A glutamate juts from a loop of the target, an HMA domain-containing protein from Olivibacter, beside helices bearing leucine, histidine and phenylalanine. The binder facing this site is an antibody Fv. All structures and binding outcomes here are computed, not measured.

Target: METLKFKTSLDTTSALKVIDPLLKGIEGLKKWTVDFDSIYNLLIVEGVGLCASEIVHCLQFAGFKVVRLYEEG

Starting Fv: VH: QVQLVESGGGSVQPGRSLRLSCEASGFTLSDYSMHWVRQPPGKGLEWVSSINAILGTTAYADSVKGRFTISRDNARNSLYLQMNSLRLEDTAFYYCAKTAGPGGYASARLDYWGQGTLVTVSS VL: QSVLTQPPSASGTPGQRVTISCSGSSSNFGDAHYYWYQQLPGTAPKLLIYRNNQRQSGVPDRFSGSRSGTSASLAISGLRSEDEADYYCAAWDYSLGARAVFGTGTKVTVL

Predicted starting complex, target first:
């Protein structure tokens, strides 16, 4: 199980309704949440064998800004 | 049982048009991203085009962009490839193929393929 | 146009292990997943491996996939005469909009 984090323009619940079916189409993606209280509108994705480029491309084609955030370590 | 059946291939002269069809059974075609992949006789596989199930966005190989159009008809559960301004290098077997899940725009997991239909472009 | 490069051929005797490499540039493929297809003579391709190392249902466990960096590998252990076929890797190129790319292909001969 791995975790990926993204800074996004996902700032409304209606935006979440748009991305939900797109993210559900990504194989290995198990869970996702958005933290609206974060200055990043932080998208947190959990899964197995995730491809960050796929998630970025998927959200960008839906019209959202998205940049992968890397943890130090 | 999932099935994909291509049709519409044949022999044509350069500059002419053909429309390929791919009829799906055993699943709802519009729930899945779909692809056209071609293979010149005796040569390797070349991706041609795709249509995303959810976004409806299309993508094309540079070699066919502007000449080929992928589309689907949900009422007929069918995928199409309109091929205009055909060239000698378009000679190939053309396969339609299904992704394993919806949103497969970002996936090359093509779990079901048709039998292929031959397009021959010659003078 | 982006390319996934494979050796044109590979061979082995029955019972041996054969490996096939697949490489592409990191700018095009990055962390993209790799897929492997078998094409028996006169037939449509058949999916063997998805998401780098997962076997499709019905594929014998003597087929295995792996990835290291932007290179992928298919291994066939316990080589059998029925494994004589063309093998293609595939990946999504995310660099300028998503495009599926097939490798150049490898003919496996069983000696």
């Amino acid at each position: 199980m791995e975790t990926l984090k993204f800074k996004t323009s996902l700032d409304t619940t209606s935006a979440l309704k748009v991305i939900d079916p797109l993210l559900k189409g990504i194989e290995g993606l198990k869970k996702w949440t958005v933290d609206f209280d974060s200055i990043y509108n932080l998208l947190i994705v959990e899964g197995v064998g995730l491809c960050a480029s796929e998630i970025v491309h998927c959200l960008q084609f839906a019209g959202f800004k998205v940049v992968r955030l890397y943890e130090e370590g | 049982q999932v099935q994909l059946v291509e049709s519409g291939g044949g022999s044509v002269q350069p500059g002419r048009s053909l429309r390929l069809s791919c009829e799906a059974s055993g699943f709802t075609l519009s729930d899945y991203s779909m692809h056209w992949v071609r293979q010149p006789p005796g040569k390797g596989l070349e991706w041609v085009s795709s249509i995303n199930a959810i976004l409806g966005t299309t993508a094309y190989a540079d070699s066919v962009k502007g000449r080929f159009t992928i589309s689907r008809d949900n009422a007929r559960n069918s995928l199409y490839l309109q091929m205009n301004s055909l060239r000698l290098e378009d000679t190939a077997f053309y396969y339609c193929a299904k992704t394993a899940g919806p949103g497969g725009y970002a996936s090359a997991r093509l779990d079901y393929w048709g039998q292929g239909t031959l397009v021959t472009v010659s003078s | 146009q982006s390319v996934l490069t494979q050796p044109p051929s590979a061979s082995g005797t029955p019972g041996q292990r054969v490996t096939i490499s697949c490489s592409g540039s990191s700018s095009n493929f990055g962390d993209a997943h790799y897929y492997w297809y078998q094409q028996l003579p006169g037939t449509a391709p058949k999916l063997l491996i998805y998401r780098n190392n997962q076997r499709q249902s019905g594929v014998p466990d003597r087929f295995s996939g792996s990835r290291s960096g932007t290179s992928a590998s298919l291994a066939i252990s316990g080589l059998r005469s029925e494994d004589e076929a063309d093998y293609y890797c595939a990946a999504w190129d995310y660099s300028l909009g998503a495009r599926a790319v097939f490798g150049t292909g490898t003919k496996v001969t069983v000696l």

Numbering is sequential along each chain. Each candidate modifies the parent sequence, the best design so far, and is compared with it.

Would heavy A106H with light A32N be considered an affinity-maturing change?

Prediction: No, it erodes affinity. Heavy Ala106 only grazes target Glu54, and light Ala32 target Cys51. Larger side chains may crowd these spots, but the candidate cannot be placed reliably, so its contacts are unknown.

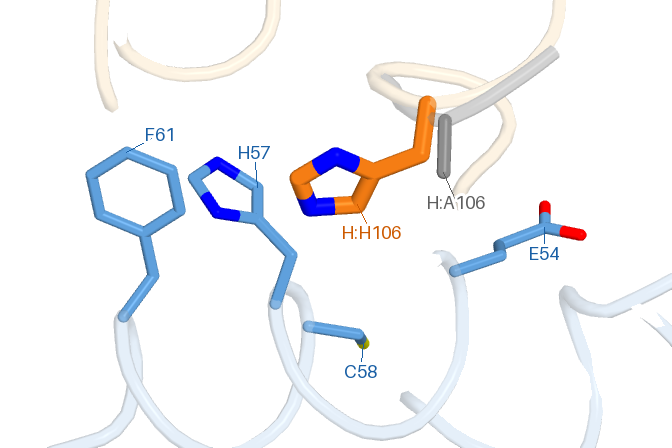
Heavy A106H, with the old side chain gray, the new one orange, and target Glu54, His57, Cys58 and Phe61 blue. Each close-up shows one of several predicted models, with close polar atoms joined by dashes; the text follows the consensus of the predictions, so the two can differ.

Should light D31V with light Y94H be considered a gain-of-binding variant?

Prediction: No, it loses a great deal of binding. Light Asp31 rests on target Cys51 and hydrogen-bonds to Ser53 and the backbone of Ala52 and Ser53, while light Tyr94 covers target Ser53, Glu54 and His57. No dependable complex emerges, but valine's side chain cannot hydrogen-bond, and histidine offers a smaller ring.

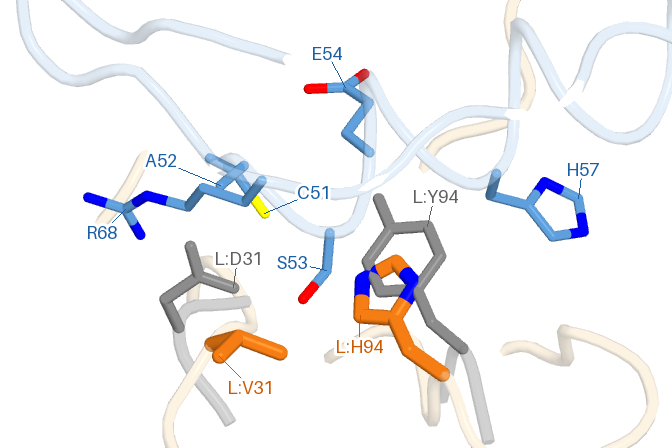
Light D31V and Y94H, overlaid on the parent's pose near target Cys51, Ser53, Glu54 and His57.

Is heavy Y105S with light R51A expected to be affinity-enhancing or affinity-reducing?

Prediction: Reducing. Heavy Tyr105 lies against target His57 and Phe61; light Arg51 lies along target Glu27 and hydrogen-bonds to the Val48 backbone. The new arrangement is uncertain, but both replacements are probably too short for those contacts.

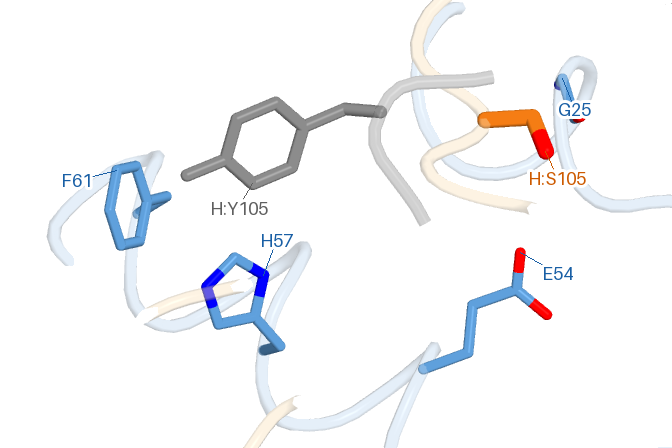
Heavy Y105S, overlaid on the parent's pose near target His57 and Phe61.

Would heavy I54W with light A32V mature affinity?

Prediction: No, it erodes affinity severely. Heavy Ile54 makes nonpolar contact with target Pro21 and Leu22. Tryptophan may be too bulky there, or valine awkward beside target Cys51, though no trustworthy structure supports either idea.

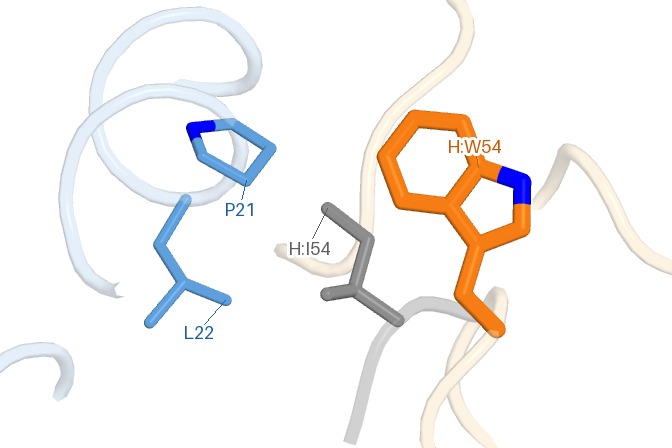
Heavy I54W, overlaid on the parent's pose near target Pro21 and Leu22.

Should light R51F with light G97S count as a gain of binding?

Prediction: No, binding falls sharply. Phenylalanine cannot donate light Arg51's hydrogen bond to target Val48 or complement Glu27's charge. Light Gly97 just brushes target His57, and serine might restrict its loop. The model leaves the new contacts unresolved.

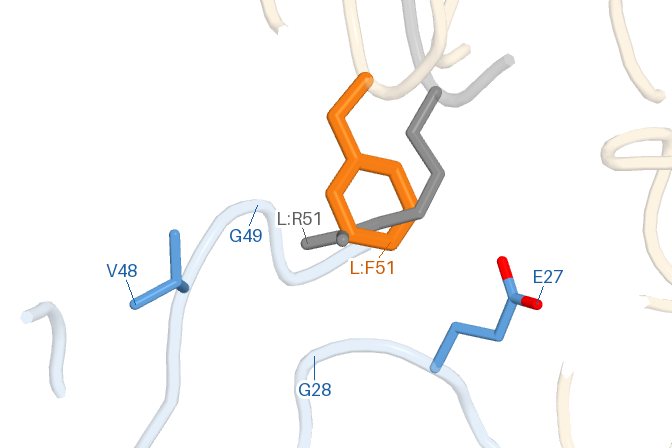
Light R51F beside target Glu27, Val48 and Gly49.

Is heavy L55F with heavy Y105H expected to enhance or reduce affinity?

Prediction: It greatly reduces affinity. Heavy Leu55 nestles against target Leu22 and Phe61, and heavy Tyr105 also meets Phe61. A bulkier residue and a more polar ring may fit this hydrophobic patch poorly, although the candidate's placement is uncertain.

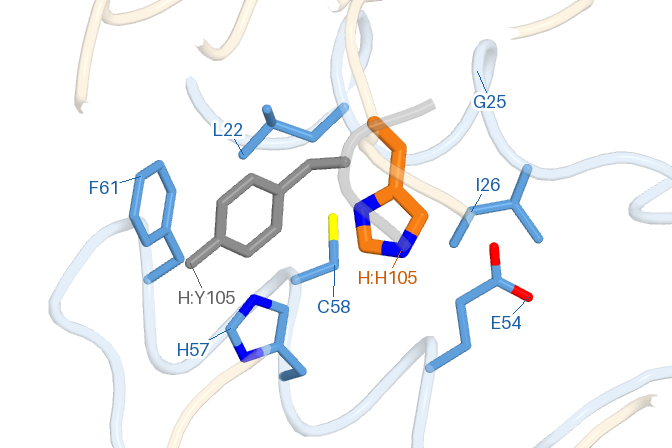
Heavy Y105H beside target Leu22, His57 and Phe61.

Would heavy R109Y with light R51N be affinity-maturing?

Prediction: No, it erodes affinity markedly. Both arginines touch target Glu27, and heavy Arg109 forms a salt bridge with it. No clear binding mode results, plausibly because the glutamate loses both positive partners.

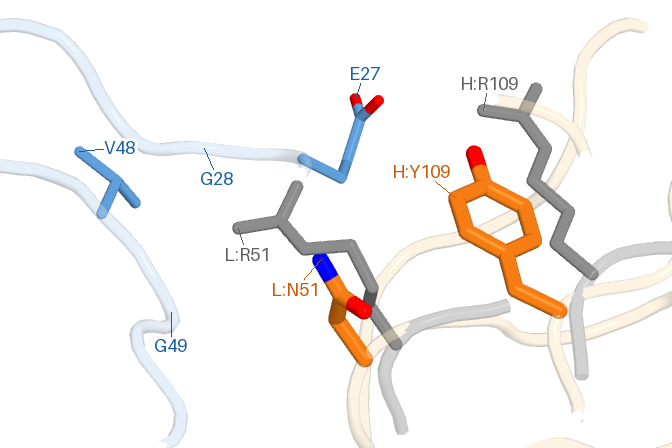
Light R51N and heavy R109Y beside target Glu27, Val48 and Gly49.

Should light D31S with light G97S be considered a gain-of-binding variant?

Prediction: No, it loses binding heavily. Light Asp31 hydrogen-bonds where a target helix begins, at Ala52 and Ser53, and helix starts generally welcome negative charge. Short, neutral serine may substitute poorly, but the geometry is unsettled and light G97S could share responsibility.

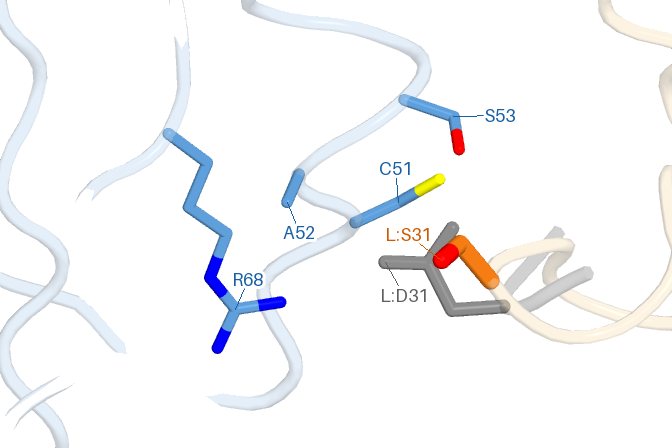
Light D31S, overlaid on the parent's pose near target Cys51, Ala52 and Ser53.

Is heavy G101Y with light Y94F expected to be affinity-enhancing or affinity-reducing?

Prediction: Enhancing. In CDR-H3, heavy Gly101 has no lasting target contact, whereas tyrosine reaches target Gly25 and Glu27. Light Phe94 keeps the old ring's contacts with target Ser53, Glu54 and His57 and adds Cys51, suggesting the hydroxyl is dispensable. Extra packing at either position could explain the gain. These are the first mutations to enter the parent sequence.

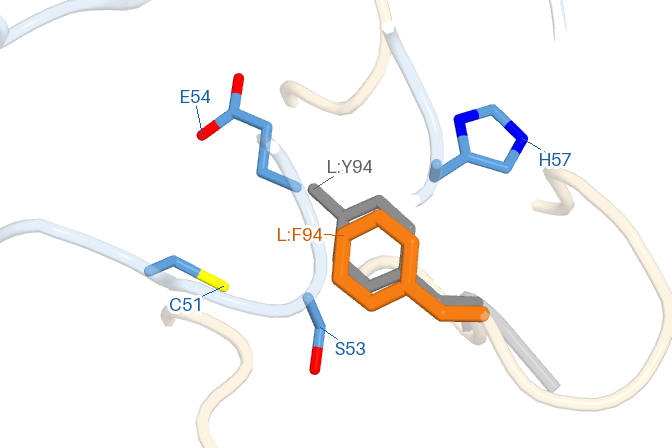
Light Y94F beside target Cys51, Ser53, Glu54 and His57.

Would heavy I54P with light D31R be considered an affinity-maturing change?

Prediction: No, affinity drops steeply. Proline may distort CDR-H2 where heavy Ile54 meets target Pro21 and Leu22, while arginine reverses the charge facing target Ala52 and Ser53. Neither effect can be confirmed without a reliable complex.

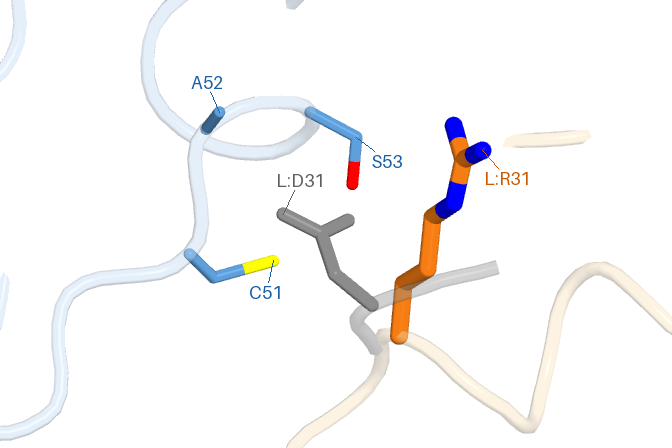
Light D31R beside target Cys51, Ala52 and Ser53.

Should heavy G103N with light R51N count as a gain of binding?

Prediction: No, it loses binding. Heavy Asn103 settles against target Gly25, which glycine only skims. Light Asn51, however, scarcely reaches target Glu27 and lacks arginine's hydrogen bonds to the Val48 and Gly49 backbone. That loss probably outweighs the added packing.

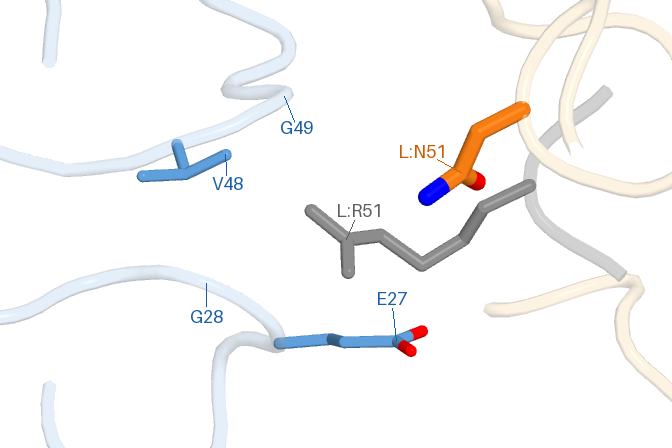
Light R51N beside target Glu27, Val48 and Gly49.

Is heavy A106K with light D31H expected to enhance or reduce affinity?

Prediction: It strongly reduces affinity. Heavy Ala106 now sits against target Glu54. Lysine offers a complementary charge but may not fit, and histidine removes the carboxylate facing target Ala52 and Ser53. Where the new side chains land is unclear.

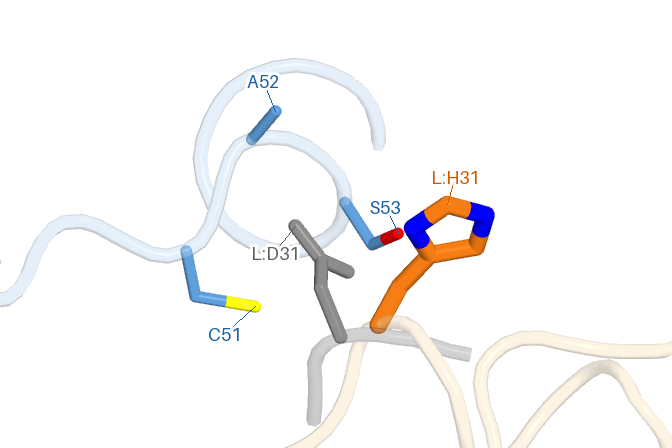
Light D31H, overlaid on the parent's pose near target Cys51, Ala52 and Ser53.

Would heavy G104A with light A32S mature affinity?

Prediction: Yes, it matures affinity. Before and after, these positions only graze target Gly25 and Cys51, respectively. Nearby, however, heavy Tyr101 gains hydrogen bonds to the backbone of target Gly25 and Glu27, and heavy Tyr105 gains a backbone-to-backbone bond with Gly25. Alanine may steady CDR-H3, though serine's share cannot be separated. Both mutations are kept.

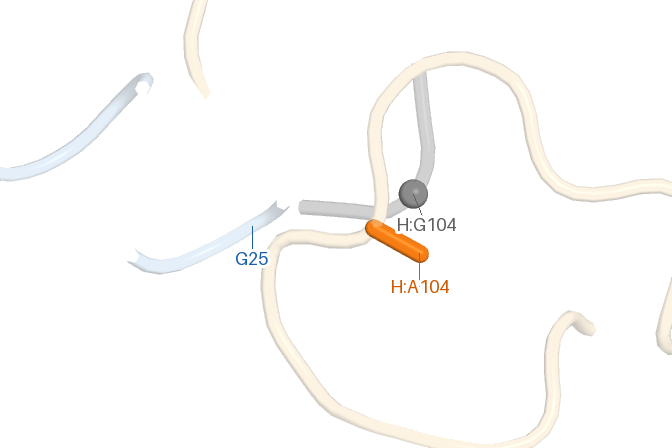
Heavy G104A beside target Gly25.

Should heavy L110F with light W92Y be considered a gain-of-binding variant?

Prediction: Yes, it gains binding. Neither position contacts the target consistently, before or after. Heavy Tyr105 even loses its backbone bond to target Gly25, and light Ala98 its packing against target His57, so the contacts do not explain the gain. Both mutations join the parent sequence.

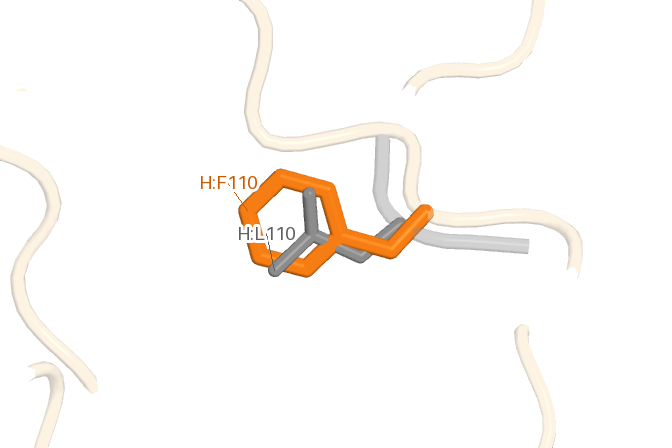
Heavy L110F, with no target residue close enough to draw.

Is heavy T57S with heavy G103E expected to be affinity-enhancing or affinity-reducing?

Prediction: Reducing. Heavy Ser57 retains threonine's contact with target Phe61. Heavy Glu103 brushes target Gly25, as glycine does, and also Pro21, against which heavy Ile54 regains packing. These contacts offer no clear explanation, though a lost methyl group or added negative charge might be costly.

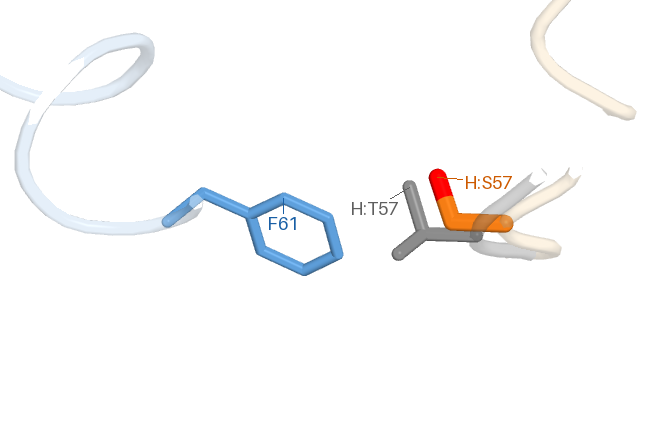
Heavy T57S beside target Phe61.

Would heavy N52D with light R99G be affinity-maturing?

Prediction: No, it erodes affinity severely. Neither the old nor the new residues hold a steady target contact. Yet heavy Ala106 loses its packing and backbone hydrogen bond with target Glu54, and light Arg51 its bond to target Gly49, while heavy Ile54 picks up target Pro21. The loops may shift, or the added net negative charge may suit this acidic site poorly.

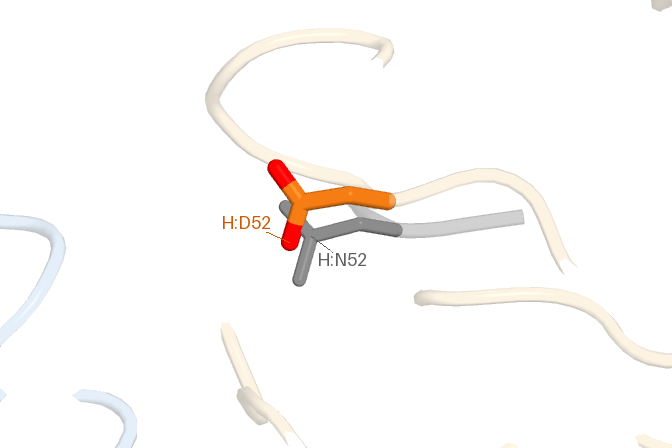
Heavy N52D, with no target residue close enough to draw.

The best design carries heavy G101Y, G104A and L110F with light A32S, W92Y and Y94F. It is predicted to bind far better than the start, with moderate confidence in the modelled interface.

Final Fv: VH: QVQLVESGGGSVQPGRSLRLSCEASGFTLSDYSMHWVRQPPGKGLEWVSSINAILGTTAYADSVKGRFTISRDNARNSLYLQMNSLRLEDTAFYYCAKTAYPGAYASARFDYWGQGTLVTVSS VL: QSVLTQPPSASGTPGQRVTISCSGSSSNFGDSHYYWYQQLPGTAPKLLIYRNNQRQSGVPDRFSGSRSGTSASLAISGLRSEDEADYYCAAYDFSLGARAVFGTGTKVTVL

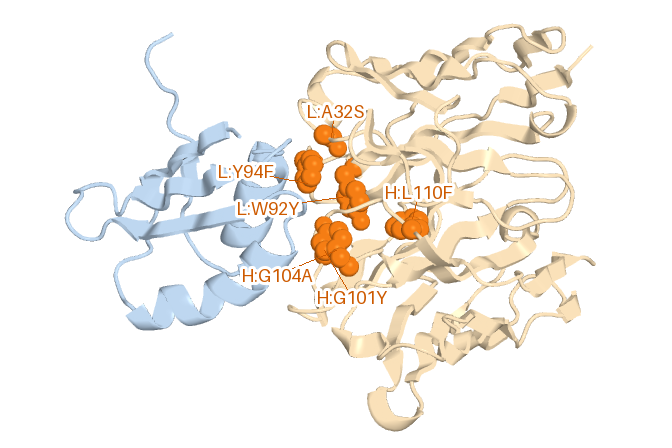
The final complex, target pale blue and binder pale orange, with side chains that differ from the start as orange spheres.

The predictions favor arginines at heavy 109 and light 51, the first pairing with target Glu27 and the second reaching the Val48 and Gly49 backbone, where light His33 also bonds to Gly49. They favor aspartate at light 31 for the target's helix start, tyrosine at heavy 101 over target Gly25 and Glu27, and six-membered aromatic rings at light 94 and heavy 105 around target His57. Heavy Ile54, Leu55 and Thr57 supply modestly sized side chains for target Leu22 and Phe61, while small heavy Ala106 suits target Glu54.

They disfavor replacing light Asp31 or Arg51, enlarging heavy 54, 55 or 106, and possibly adding negative charge. Because every mutation comes paired with another, each single-position preference remains an inference.